The target is an anti-anti-sigma factor from Streptomycetaceae.

Target sequence: MASVEFGNDGVAAGVYYSEQYGAVWIIALHGEFDLDSLRVVQEVTARVLATFDGPLVFDLAMVSFCDSALLNHLVRTAAGRRTALAHPSAAVRRLLRITGAEAVFSPYEDLVNPTADPDQ

Starting minibinder sequence: MKTITIRAYEEGGIPILQFFEDGELIYVLRLNEASKKIVLEKGFKFLDVTNAAEKVISKEEAEKLIKEIENQ

Predicted structure:
Amino acid sequence: MASVEFGNDGVAAGVYYSEQYGAVWIIALHGEFDLDSLRVVQEVTARVLATFDGPLVFDLAMVSFCDSALLNHLVRTAAGRRTALAHPSAAVRRLLRITGAEAVFSPYEDLVNPTADPDQ
Amino acid sequence: MKTITIRAYEEGGIPILQFFEDGELIYVLRLNEASKKIVLEKGFKFLDVTNAAEKVISKEEAEKLIKEIENQ
């Protein structure tokens, strides 16, 4: 079965949805990325950063492939805002580990539990 | 002048460059054979992650290096 079985229903690669959920803003991504779809993700992210002050979550449940460009967008976002990744595939988790990028993302639990803890 | 610290290492046989600005990781590159050769010619070494080599260069030079590597 093809990994893009619903691609013909009009849902473009890039951002599946972008909404506030409680204390975090979730940007759900989908598909395989090229320059055009990454540009959409970057524009959506920039708008969220400009209008929302809380932490971000990138939901990767529908991401079939995370290339270096997408990875570096996520890394750059995390450098400027508390950011978590939800549902990364085994391949994405391995990429995060070998590149050392895993360390820049907050655990999801820390973002949905907004208590400041000065002993961190 | 803004500077970038580059950490270079090999993990699982894959050469990695990490780029840090003000102590924060801001960019990563996973190298192939061609881009590894370019980086080796610039004096980097790829040891394991516990012995990662570091170089400090200007931000402008780091951006040029990234573009050169990504053109491979």

Every structure and every effect on binding described here came from computation, not from experiment.

## Variant 1: E24F

E24, on the binder's third strand, only grazed the target's A79. After the swap to phenylalanine, the binder was predicted to hold on far more loosely than its parent, the starting design. No reliable bound pose emerged, and so marginal a contact did not explain the loss.

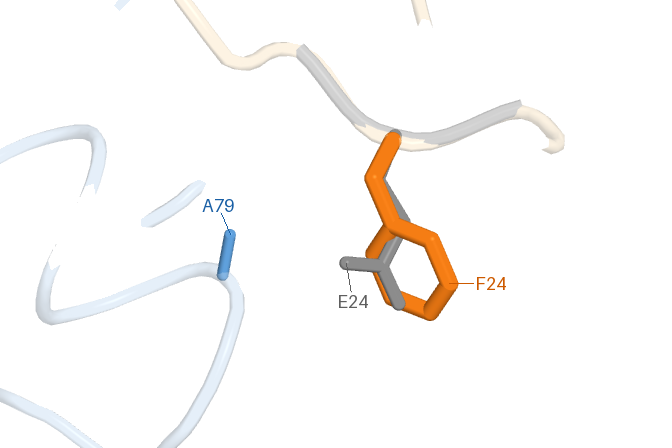
E24F laid onto the parent's pose near target A79, with the old side chain gray, the new one orange and target residues blue. Throughout, dashed lines are the polar contacts of just the one model drawn; the text goes by what most predictions agree on, which may be fewer bonds.

## Variant 2: G12E

G12 sat in a binder loop without lasting contact with the target. With glutamate there, the design was expected to come out far ahead, and it became the parent. E12 formed salt bridges with the target's R94 and R97 and packed against I98, so the gain probably came from bringing an acid to a basic patch.

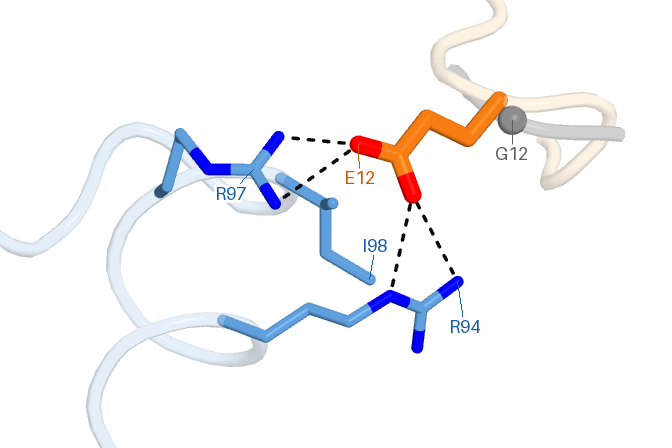
G12E with target R94, R97 and I98.

## Variant 3: E12W and I26L

Binder E12 held those salt bridges, while I26, on the third strand, brushed the target's N72, V75, R76 and A79. Once both swaps were introduced, the modelled binder became far weaker and had no dependable pose. Losing the charge pairing was a plausible cause, though I26L could have contributed.

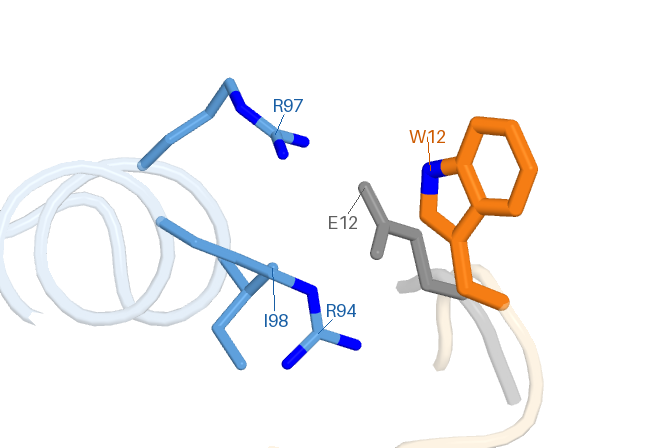
E12W laid onto the parent's pose beside target R94, R97 and I98.

## Variant 4: Y27E

Y27, on the binder's third strand, lay against the target's N72. Glutamate here was expected to weaken the complex greatly. The variant could not be placed with confidence, perhaps because a flexible, charged side chain could not replace the ring's packing surface.

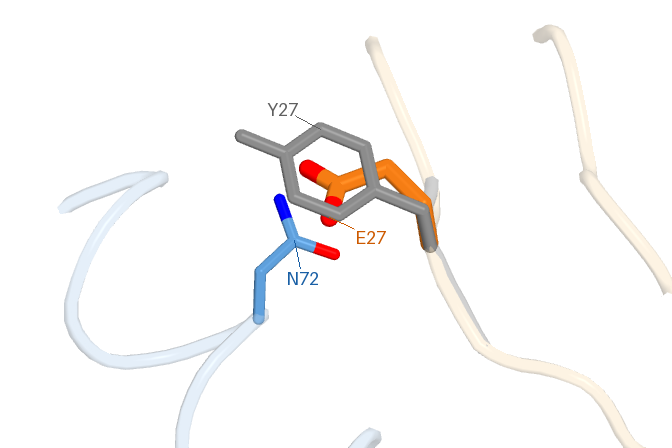
Y27E laid onto the parent's pose beside target N72.

## Variant 5: Y27T

The same tyrosine, resting on target N72, was swapped for threonine. The prediction was for much looser binding than the parent's. No convincing pose was found. Threonine generally suits a strand, so its small size seemed the likelier problem.

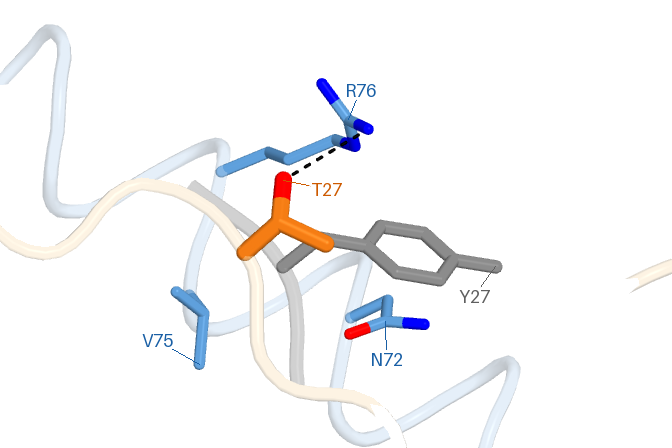
Y27T with target N72, V75 and R76.

## Variant 6: E11I and L29F

On the binder's first strand, E11 packed against target I98; on the third, L29 had no regular partner. After both swaps, the binder was predicted to grip more tightly, and this became the parent.

I11 kept the I98 contact, and F29 lightly touched target S68 and N72. Binder I14 now met I98 while E12 left it, and binder Y27 gained packing against target R76. A more hydrophobic setting for I98 may have helped, but neither swap could be credited alone.

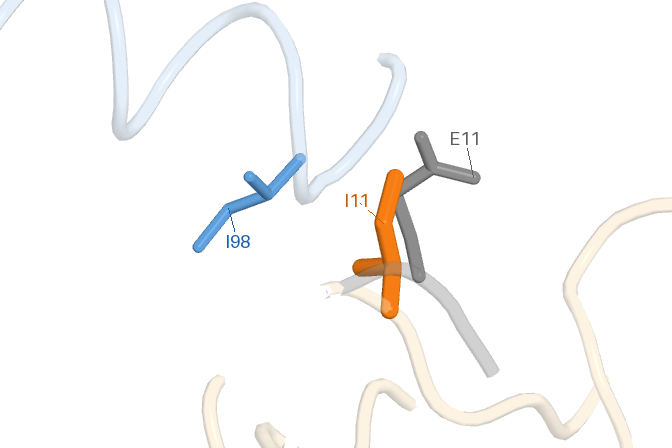
E11I with target I98.

## Variant 7: I16M and V28L

I16, on the binder's second strand, touched target I98 and T99. Binder V28 packed against target L71 and T99, with a backbone hydrogen bond to N72. The double swap was expected to fall far behind the parent. It gave no reliable pose, suggesting that one or both longer side chains fitted poorly around T99.

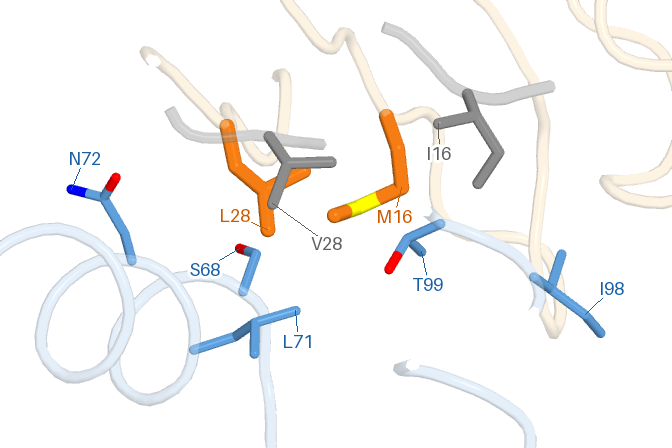
V28L and I16M with target S68, L71, N72, I98 and T99.

## Variant 8: Y27T

In the current parent, binder Y27 lay against both N72 and R76 of the target. Once threonine was introduced, the design became a weaker binder in the prediction. This time a pose held, with T27 hydrogen-bonding to R76. The swaps at 11 and 29 apparently cushioned the loss, but the new bond did not seem to make up for the ring.

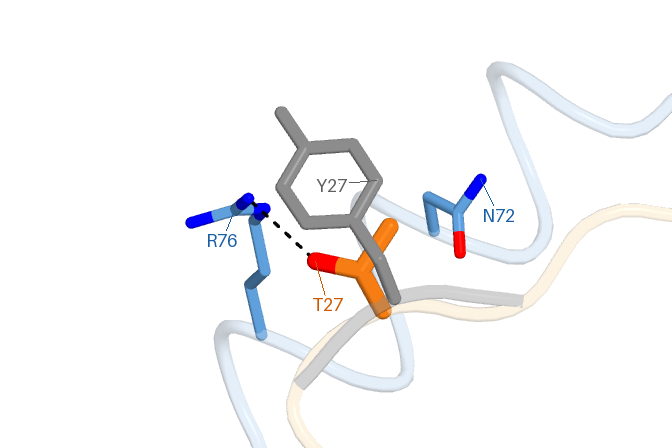
Y27T with target N72 and R76.

## Variant 9: V28L

Binder V28, nestled against target L71 and T99, was now changed alone. Leucine was expected to weaken the complex severely, and no trustworthy pose remained. Longer than valine and unbranched at the beta carbon, it may have crowded the site and disturbed the backbone hydrogen bond to target N72.

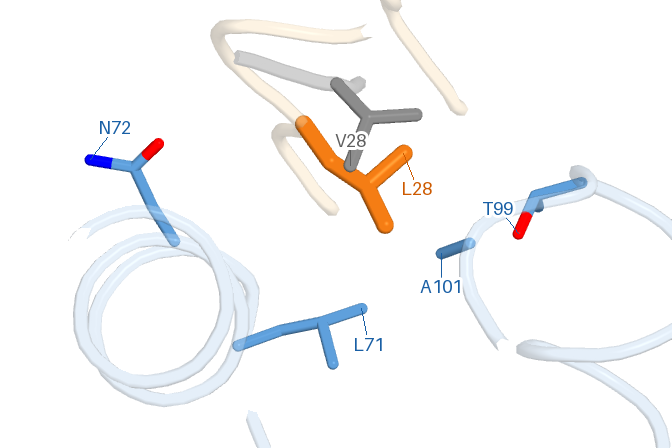
V28L with target L71, N72, T99 and A101.

## Variant 10: I16V

This swap trimmed one carbon from binder I16, which touched target I98 and T99. Predicted binding was on par with the parent, which was kept. V16 retained T99 but lost I98, a contact that was perhaps dispensable with binder I11 and I14 also covering it.

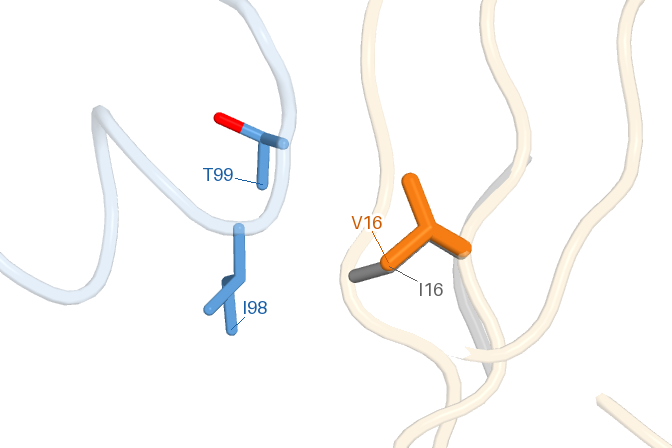
I16V with target I98 and T99.

## Variant 11: V28N and R30Q

Binder V28 sat against target L71 and T99, and R30, further along the strand, leaned on target L95. After these swaps, the binder was predicted to hold far more loosely, with no well-defined pose. A polar amide in valine's largely nonpolar site was a reasonable suspect, although the effect of R30Q could not be separated.

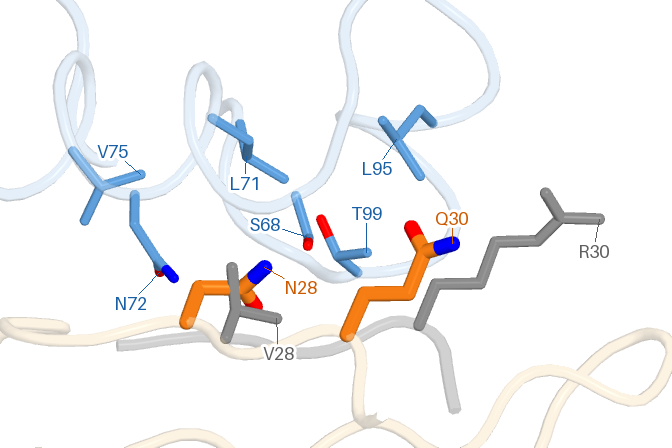
V28N and R30Q with target S68, L71, N72, V75, L95 and T99.

## Variant 12: L25D

L25, on the binder's third strand, packed against the target's A101 and V104. The aspartate variant was expected to trail the parent by a wide margin. It found no reliable placement, probably because a short, charged side chain is costly to bury against a hydrophobic patch.

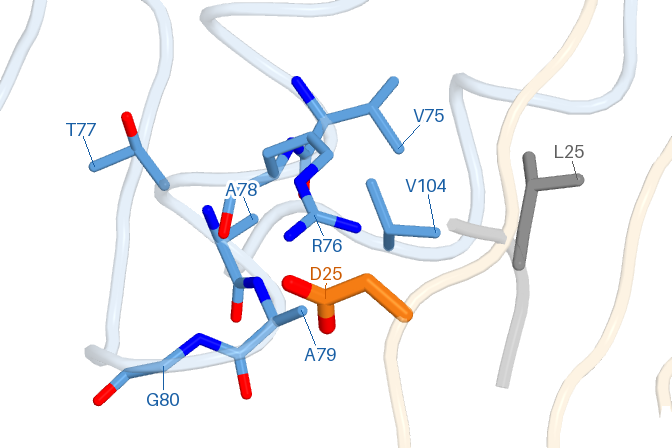
L25D laid onto the parent's pose near target V75 through G80 and V104.

## Variant 13: L25V and R30Q

Binder L25 covered target A101 and V104, and R30 touched target L95. With both replaced, the modelled binder became much weaker, and its pose was uncertain. Valine may have lacked the reach, or glutamine may have lost arginine's packing; R30Q was never tried alone.

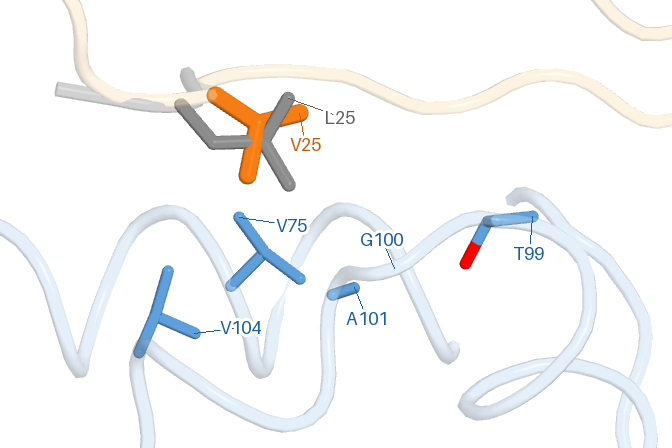
L25V with target V75, T99, G100, A101 and V104.

## Variant 14: I26W

Binder I26 made only glancing contact with target N72, V75 and R76. Tryptophan was expected to strengthen the complex greatly, and this variant became the parent. W26 packed against R76 and made a backbone hydrogen bond to it. The broad indole probably offered the arginine a surface that isoleucine could not.

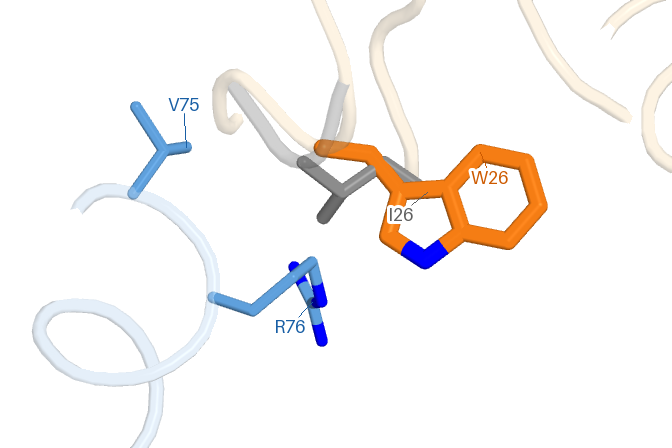
I26W with target V75 and R76.

## Variant 15: Q18Y

Q18, on the binder's second strand, hydrogen-bonded to the backbone of target T99. With tyrosine, computed binding was far looser than the parent's. No credible pose emerged; the bulky ring presumably could not reproduce the amide's bonding geometry.

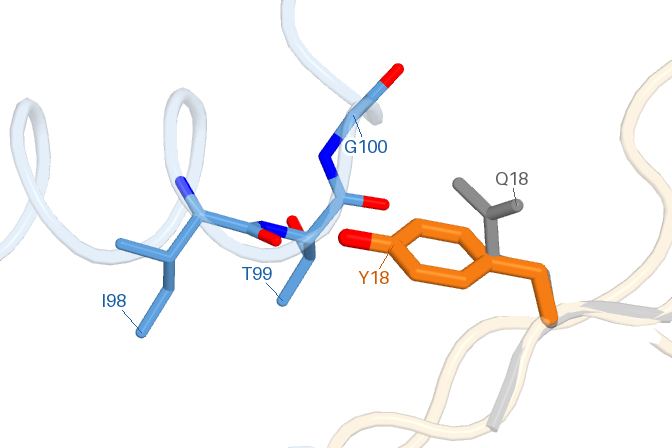
Q18Y laid onto the parent's pose beside target I98, T99 and G100.

## Variant 16: I11E and W26V

Binder I11 rested on target I98, and W26 engaged target R76. Together, the swaps were predicted to leave the design far behind the parent.

E11 still packed against I98, but V26 merely skimmed target N72, V75 and R76. Binder Y9 gained a hydrogen bond to the backbone of target T99, and binder E12 regained I98, without offsetting the loss. The weaker hold on R76 fitted the earlier tryptophan result, though I11E may also have mattered.

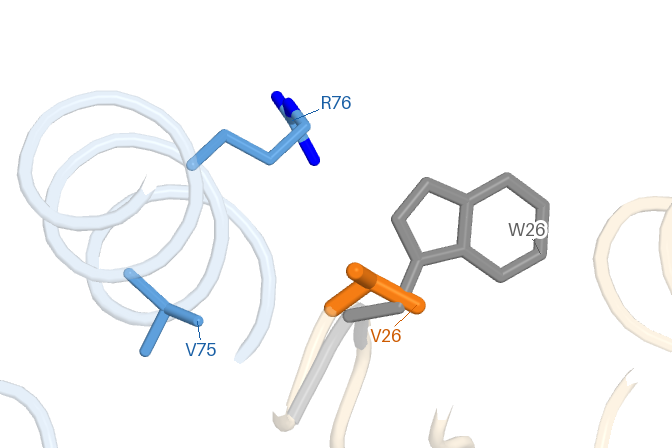
W26V with target V75 and R76.

## Variant 17: E12D

In this parent, binder E12 formed a salt bridge with target R94. Once aspartate was introduced, the binder was predicted to be neither tighter nor weaker, and the parent stayed. D12 kept the bridge, suggesting that charge mattered more than length.

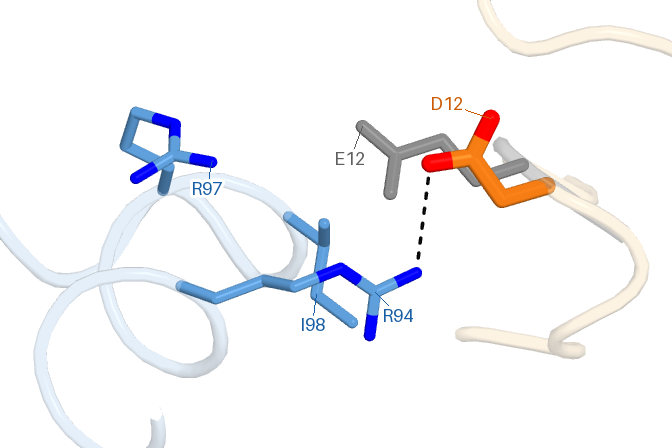
E12D with target R94, R97 and I98.

## Variant 18: E12L and Q18M

Binder E12 paired with target R94, while Q18 bonded to the backbone of target T99. Swapping both was expected to weaken the complex sharply, and the binder had no settled pose. Neither nonpolar replacement could make the original polar interaction, which likely explained the loss, though their shares were unresolved.

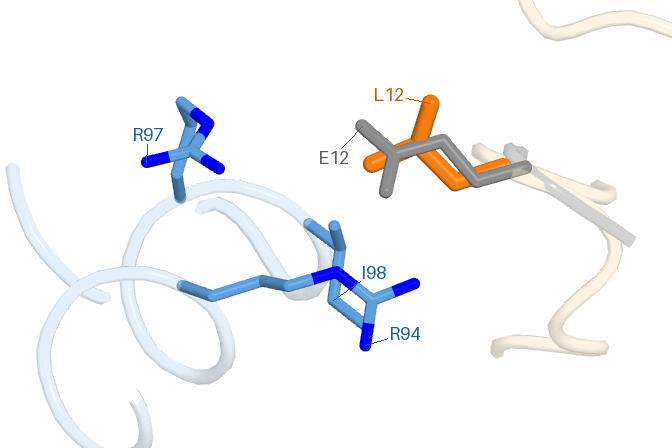
E12L laid onto the parent's pose beside target R94, R97 and I98.

## What the target wants from a binder

The best design overall was variant 14, carrying E11I, G12E, I26W and L29F. It had a confidently modelled interface and was predicted to bind far better than the start.

Final sequence: MKTITIRAYEIEGIPILQFFEDGELWYVFRLNEASKKIVLEKGFKFLDVTNAAEKVISKEEAEKLIKEIENQ

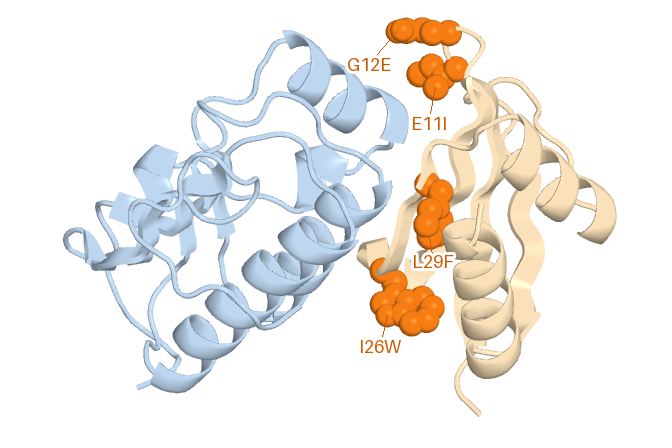
The final complex, with the target pale blue, the binder pale orange and side chains that differ from the start as orange spheres.

The predictions favored a binder that engaged two helical stretches of the target. Along the target's R94 to T99, they favored an acid at binder position 12, either glutamate or aspartate, to pair with R94. Binder I11, I14 and I16 gave hydrophobic cover to target I98, with valine tolerated at 16. Binder Y9 and Q18 hydrogen-bonded to the target backbone at I98 and T99, although Y9 was never varied.

Along the target's S68 to R76, the binder's third strand carried the interface, making backbone hydrogen bonds from positions 26, 28 and 30. The predictions favored tryptophan at 26 and tyrosine at 27 against target R76, a compact valine at 28 against target L71 and T99, and leucine at 25 against target V75, A101 and V104. Binder F29 and R30 packed against target S68 and L95 respectively, but their individual worth remained uncertain, and R30 lay close to the like-charged target R94.

On the binder, the predictions argued against an acid at 25 or 27, threonine at 27, extra bulk at 18 or 28, and phenylalanine at 24. Replacing the acid at 12 or the arginine at 30 with an uncharged residue also fared poorly, though only ever alongside another swap.